A tyrosine, keeping company with leucines and a valine, is the landmark of our site on the Streptomyces anti-sigma factor antagonist. The site combines these helical residues with loops rich in acidic side chains.

Here is the target: MSLPQLNVYRRDRLSRTLITLAGEIDLETAPLVSASLCACLYEGVRTIDVDLTAVTFCDVSGLNAFLRTSEQATRAGGTLRLHHPPRSLRRILTLTGYAFLLNGHPASTDAGTPAPQPPAPQPPAPLSAGPR

Our starting minibinder has 93 residues: SSEAEQRIKALILLFFYRLRRRYAKSERNQKRSMANLRAFLERLPNVEVVSLSVSKDVKRFFATIRNKKTGEISRYVAEVDPKDPDELTFRRL

Predicted structure:
């Protein structure tokens, strides 16, 4: 029996939830990410903070999960924010105009227009001081 | 190369690296992985994915992309470097 490639930890507060992910996000594990985040939204959580400090890899399957959840959160009047992404994920988000996921607000529908600077809700205290 | 090409290159290389490492023996997962790549590429401005395919030996990946604004067709290949199987090259055809 193989060990899971991805672990999900959830900590709830009054108006927000912290999701901590550890491991690799790819075709096989992205559904667990989507299900975990969507459960928060279904329960009425408006602010979701995702701690990626322990994520060692994230591909386009993971990118899709985060973007789709961000869209769902926005439609519900909430927000999704990613913290401490691995270098490759940060690079891709920047190149593709999706760096707004790092500050909790979607960019305007016009790609290339600078998004307003958010004061996103303060994340909970960091769960770890992970590498990089 | 253009900024749009750099975005496409980065996504294709990230995708194909993982496909070769984890899905080389599963045509089903290759198709599912390509569907995820298509979905993300089509979020980019003016991008229409015409086709995505992987060679049977999983050493080459082909993408054909249409610019929706201009109609221009661009064809890309990512390939295993024959001198270093851990490296990929990327070029426009």
């Amino acid at each position: 029996m193989s060990l899971p490639q991805l672990n999900v930890y959830r900590r709830d507060r009054l108006s927000r939830t912290l999701i901590t992910l550890a491991g690799e996000i790819d075709l096989e594990t992205a559904p667990l990410v989507s299900a975990s985040l969507c459960a928060c939204l279904y329960e009425g959580v408006r602010t979701i903070d995702v701690d990626l400090t322990a994520v060692t890899f994230c591909d386009v399957s993971g990118l899709n999960a985060f973007l789709r959840t961000s869209e769902q959160a926005t439609r519900a009047g909430g927000t999704l924010r990613l913290h401490h992404p691995p270098r490759s994920l940060r690079r891709i988000l920047t190149l593709t105009g999706y760096a707004f996921l790092l500050n909790g607000h979607p960019a305007s529908t016009d790609a290339g227009t600078p998004a307003p600077q958010p004061p996103a809700p303060q994340p909970p205290a960091p769960l770890s001081a992970g590498p990089r | 190369s253009s900024e749009a090409e750099q975005r496409i290159k980065a996504l294709i290389l990230l995708f194909f690296y993982r496909l070769r490492r984890r899905y080389a023996k599963s045509e089903r997962n290759q198709k599912r992985s390509m569907a995820n790549l298509r979905a993300f590429l089509e979020r980019l401005p003016n991008v229409e994915v015409v086709s995505l395919s992987v060679s049977k030996d999983v050493k080459r990946f082909f993408a054909t992309i249409r610019n929706k604004k201009t109609g221009e067709i661009s064809r890309y290949v990512a390939e295993v470097d024959p001198k270093d199987p851990d490296e990929l090259t990327f070029r426009r055809l």

All structures and binding effects here are computed, and only experiments could confirm them. We compare each mutant with the working design, the best one so far.

## Positions 39 and 43

What do you expect from A39->G + R43->Y in the binder's second helix? Predicted binding is far weaker. R43 had formed a salt bridge with target E71 and rested on L67, while A39 only grazed the target. No reliable pose emerges, so we can only suspect the lost charge pair or glycine's tendency to loosen helices.

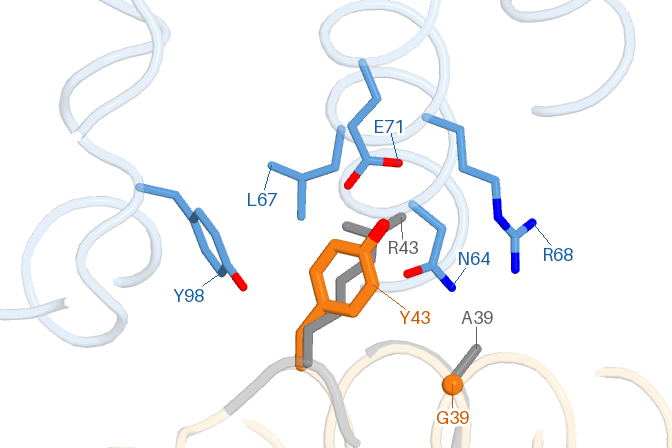
A39->G + R43->Y on the earlier pose, with old side chains gray, new ones orange, and target N64, L67, R68, E71 and Y98 blue. Here and below, any dashes link polar atoms that lie close in one sampled model; the text follows the consensus of the predictions, so the two can differ.

## The loop tyrosine

How about Y23->L, in the binder's loop? It is predicted to destabilize the complex greatly. The tyrosine lay against target L27 and hydrogen-bonded to its backbone. The mutant cannot be placed with confidence, perhaps because a leucine side chain offers no such bond.

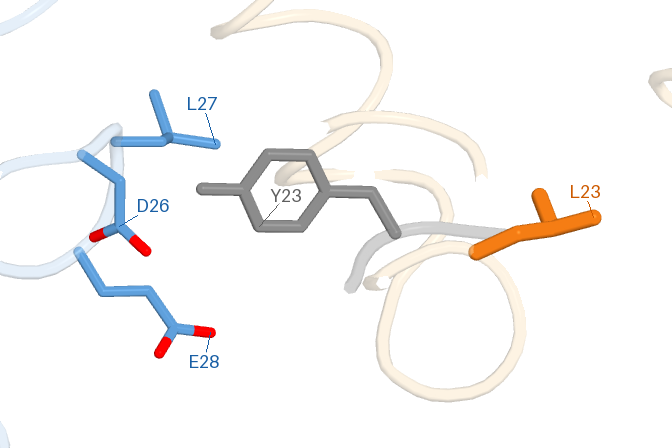
Y23->L on the earlier pose, beside target D26, L27 and E28.

## Two phenylalanines

What follows from F15->Y + F40->V? The pair is predicted to strengthen binding, and it enters the working design. Y15, in the first helix, reaches target V60, where F15 had no steady partner. V40 keeps the old ring's contacts with target L63, N64, L67 and Y98, gives up T96, and adds a backbone hydrogen bond to Y98. Either change could carry the gain.

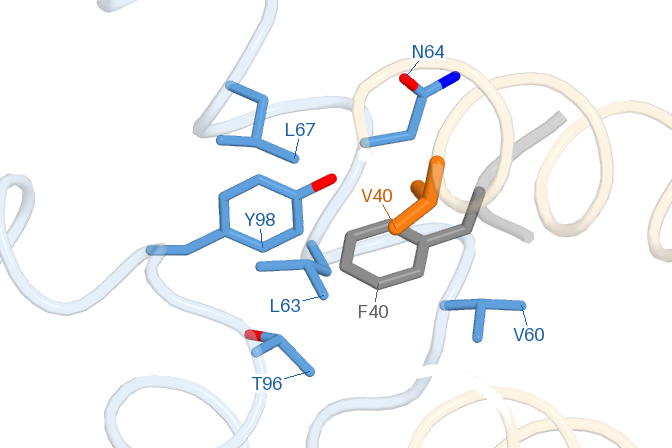
F40->V among target L63, N64, L67, T96 and Y98.

## Two methionines

Where does A10->M + L44->M take us? It is expected to reduce affinity sharply, and it yields no dependable pose. A10 just brushed target I92, L95 and T96, and L44 lay on target Y98. A long methionine may fit poorly at either spot.

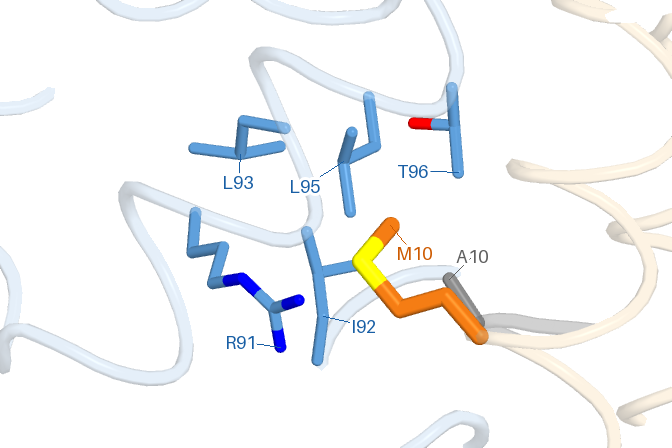
A10->M on the earlier pose, near target I92, L95 and T96.

## Positions 37 and 40

And L37->V + V40->E? The predicted effect is strongly negative. L37 covered target V60, while V40 sat among target L63, L67 and Y98. We have no trustworthy structure, but pushing a charge into that oily patch is a likely cost.

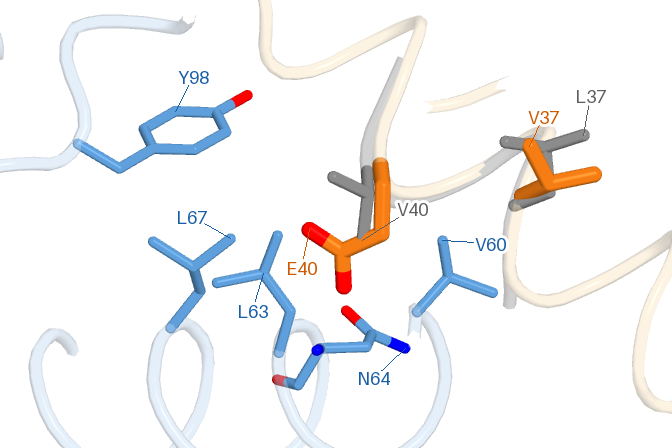
L37->V + V40->E on the earlier pose, facing target V60, L63, L67 and Y98.

## Two leucines

How does L37->A + L44->I fare? Predicted binding is much weaker, with the binder's placement uncertain. These leucines touched target V60 and Y98, respectively. Alanine may be too short for the first contact, or isoleucine wrongly branched for the second.

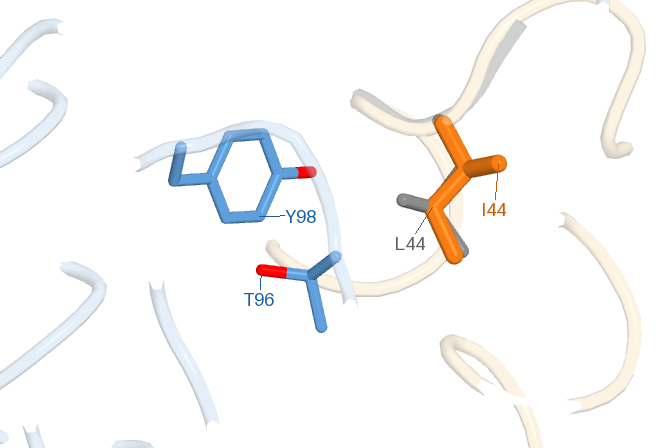
L44->I on the earlier pose, by target T96 and Y98.

## Histidine and tryptophan

What would Y23->H + S33->W do? It is predicted to weaken binding greatly. W33 lies against target L27 and D59, where serine scarcely reached the surface. H23, however, meets target E28 and loses the tyrosine's hold on L27. Given the earlier Y23->L result, that loss is a plausible cause.

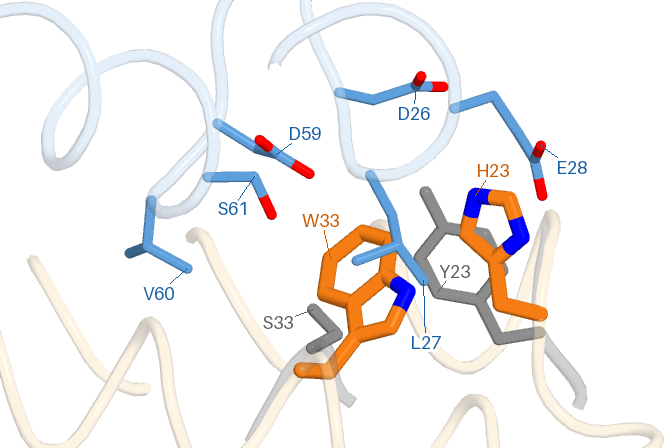
Y23->H + S33->W around target L27, E28, D59 and V60.

## Tryptophan at 40

What about V40->W alone? It is expected to reduce affinity severely, and no convincing pose is found. Valine nestled against target L63, N64, L67 and Y98, and the much larger indole probably cannot settle into the same space.

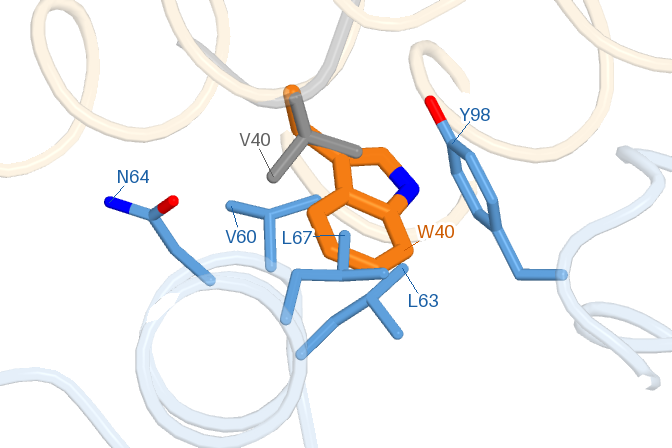
V40->W on the earlier pose, against target L63, N64, L67 and Y98.

## Positions 11 and 33

Which way does L11->E + S33->L go? Its predicted effect is heavily negative. L11 rested on target T96, and S33 skimmed target L27, V60 and S61. The new contacts are uncertain, so we cannot separate the cost of charging a nonpolar contact from that of added bulk at 33.

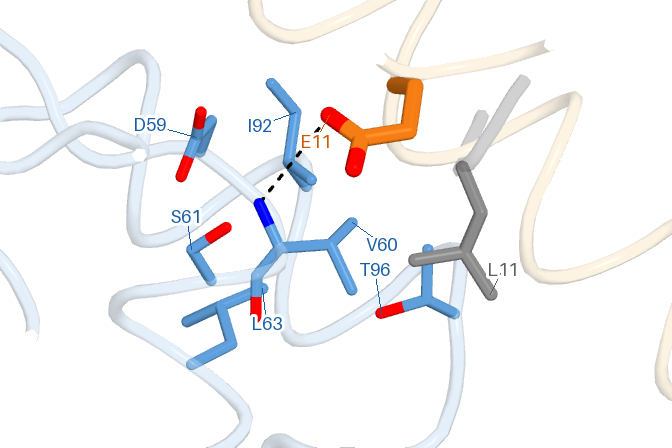
L11->E with target V60, L63, I92 and T96.

## Methionine at 40

How does a flexible chain do, in V40->M? It is predicted to destabilize the complex substantially. Methionine still meets target L63, N64 and L67, but loses Y98. Binder L44 also leaves Y98, and binder L37 leaves target V60, suggesting that the longer chain unseats its neighbours.

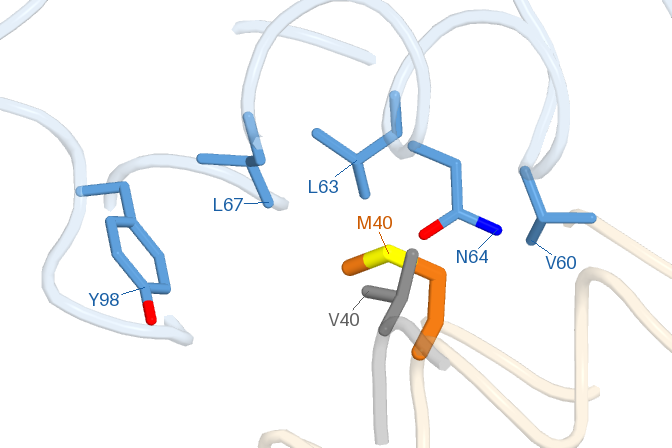
V40->M amid target V60, L63, N64, L67 and Y98.

## Positions 29 and 37

What is your guess for N29->D + L37->V? Predicted binding is weaker. D29 touches target L27 as asparagine did, but V37 hardly reaches target V60, which may explain the loss. The drop is milder than with L37->V + V40->E, hinting that glutamate did much of the harm there.

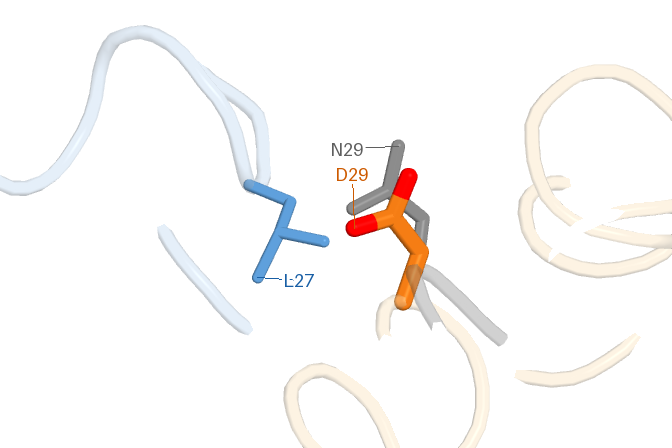
N29->D next to target L27.

## Positions 32 and 37

What happens with R32->V + L37->M? The pair is expected to reduce affinity. Position 32 still touches target L27, and position 37 still touches target V60, so the contacts do not explain this result.

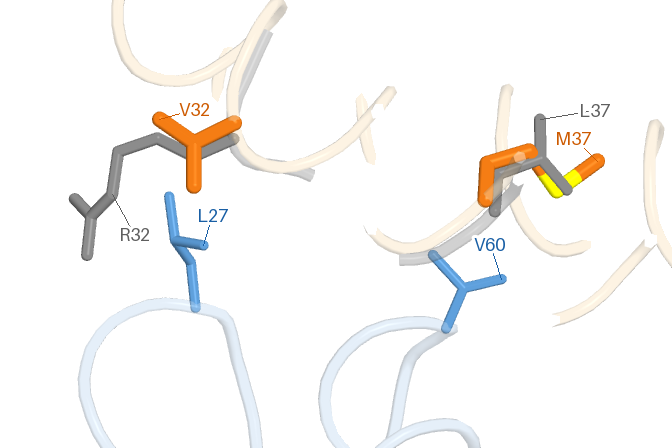
R32->V + L37->M by target L27 and V60, with the old binder overlaid on the new pose.

## Histidine at 36

How does the interface take N36->H? The change is predicted to weaken binding drastically, leaving no reliable pose. Asparagine lay against target V60 and hydrogen-bonded to S61 and N64. A rigid ring may be unable to mimic that amide.

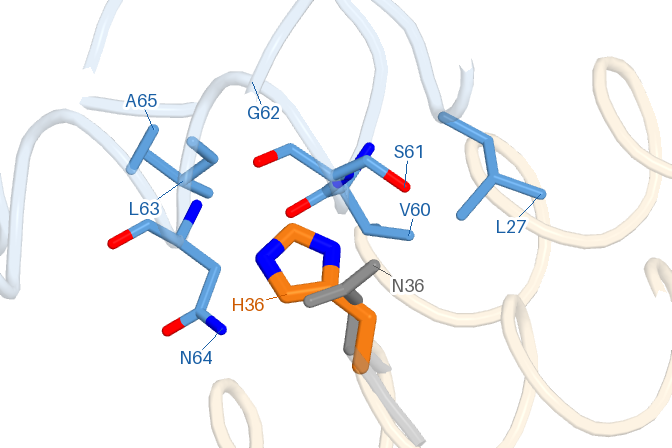
N36->H on the earlier pose, near target V60, S61 and N64.

## Aspartate at 39

What does an acid bring, in A39->D? It is predicted to stabilize the complex, and we carry it forward. Alanine only grazed target N64, whereas aspartate hydrogen-bonds to it and forms a salt bridge with target R68. Since this is the sole change, those polar contacts are the likely reason.

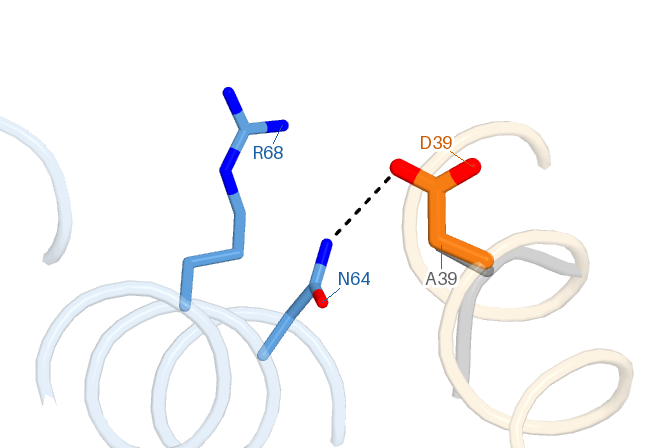
A39->D with target N64 and R68.

## Methionine beside the aspartate

With binder D39 in place, what does V40->M do? The predicted effect is negative, though less so than before. Methionine now keeps target Y98 but loses L67, and binder L37 again parts from target V60. In both settings, compact valine seems to seat the helix better.

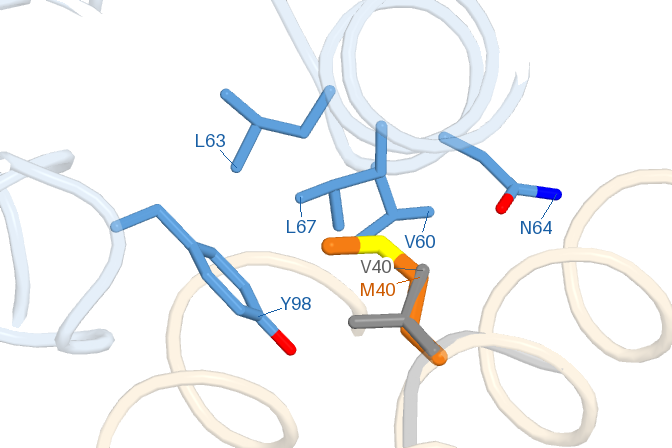
V40->M by target V60, L63, L67 and Y98, with the old binder overlaid on the new pose.

## Glutamate at 33

And S33->E? Predicted binding is about the same, so the working design keeps serine. Glutamate gains contact with target V60 but sits near the like charge of target D59. Binder R32 picks up a salt bridge to target E28, while binder N36 loses its hydrogen bond to target S61. Gains and losses may cancel.

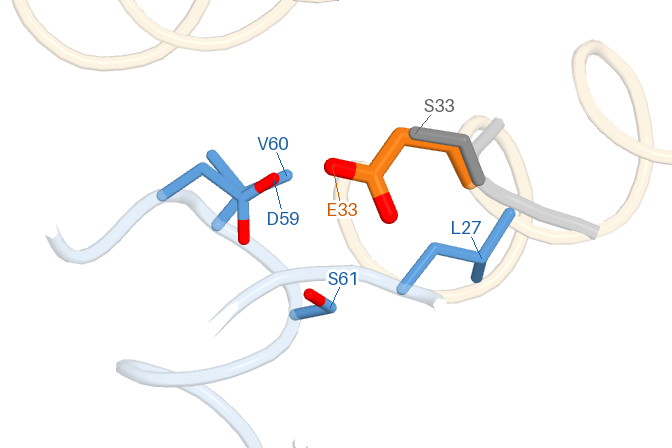
S33->E near target L27, D59, V60 and S61.

## Phenylalanine at 14

What comes of L14->F in the first helix? It is expected to enhance affinity, and it joins the working design. Leucine touched target D59 and V60; the ring keeps D59 and trades V60 for S88 and I92, probably filling that space better. Binder R18 also switches from salt bridges with target E24 and D26 to hydrogen bonds with target S88 and the C58 backbone.

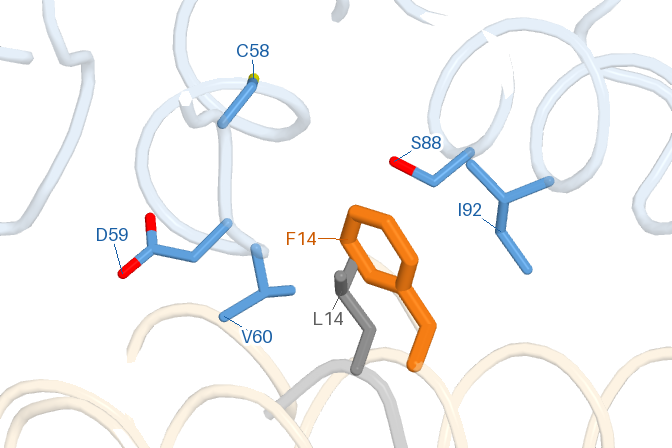
L14->F among target C58, D59, V60, S88 and I92.

## Positions 10 and 44

How would you call A10->E + L44->N? The predicted effect is roughly neutral, and neither change is kept. E10 retains alanine's contact with target L95 and adds a salt bridge to R91. L44 by now only brushed target T96, and N44 has no steady partner. The changes may offset each other, or both may matter little.

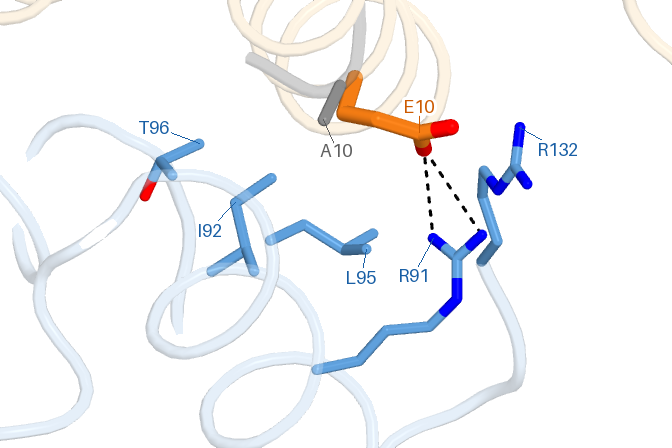
A10->E beside target R91, I92, L95 and T96.

## Positions 18 and 36

What of R18->G + N36->Q? Expected affinity is essentially unchanged, and the working design stands. Glycine gives up arginine's hydrogen bonds and merely skims target F57, while binder F14 gains target L63. Q36 keeps the hydrogen bond to target N64, though not the one to S61. Perhaps R18 contributes less than its contacts suggest.

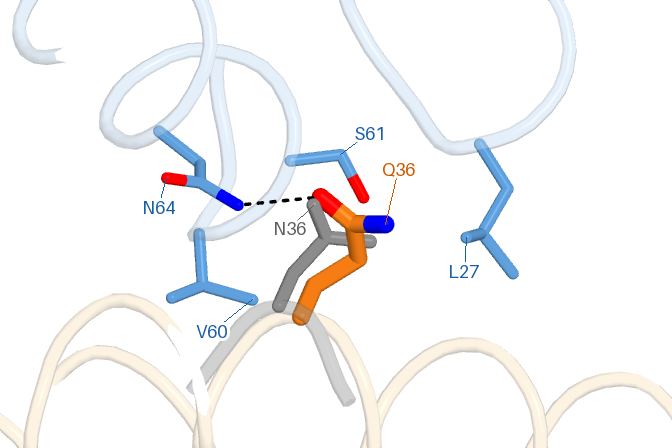
N36->Q with target L27, V60, S61 and N64.

## What this target wants

The best design carries L14->F + F15->Y + A39->D + F40->V, and its predicted binding is far stronger than that of the start: SSEAEQRIKALILFYFYRLRRRYAKSERNQKRSMANLRDVLERLPNVEVVSLSVSKDVKRFFATIRNKKTGEISRYVAEVDPKDPDELTFRRL

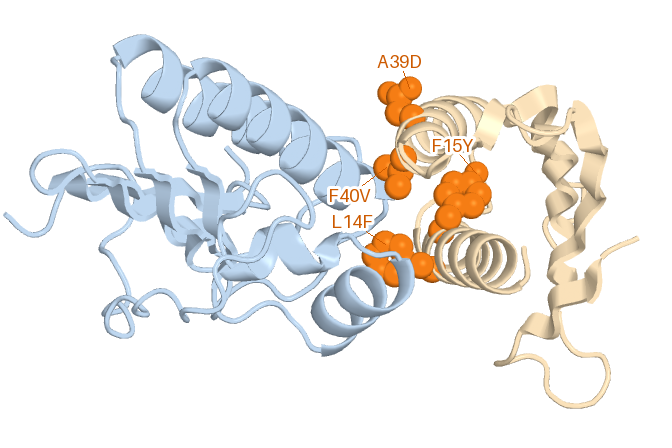
The final complex, with the target pale blue, the binder pale orange, and side chains that differ from the start as orange spheres.

On the binder's first helix, the predictions favor phenylalanine at 14, against target D59, S88 and I92. Nearby, binder L11 rests on target I92 and T96, and binder Y15 on target V60, though neither was changed alone. In the loop, they favor tyrosine at 23, which can both lie against target L27 and hydrogen-bond to its backbone.

On the second helix, they favor an amide at 36 for target S61 and N64, and probably leucine at 37 over target V60. Position 39 does best with aspartate, near target N64 and R68, and position 40 with compact valine, by target L67. Binder R22 and R43 flank the interface with salt bridges to target acids, although their separate worth is untested.

The predictions argue against tryptophan or methionine at 40, histidine at 36 and loss of the loop tyrosine, and less directly against acids at the nonpolar positions 11 and 40. An added salt bridge does not always improve predicted binding, so judge each new contact together with what its neighbours give up.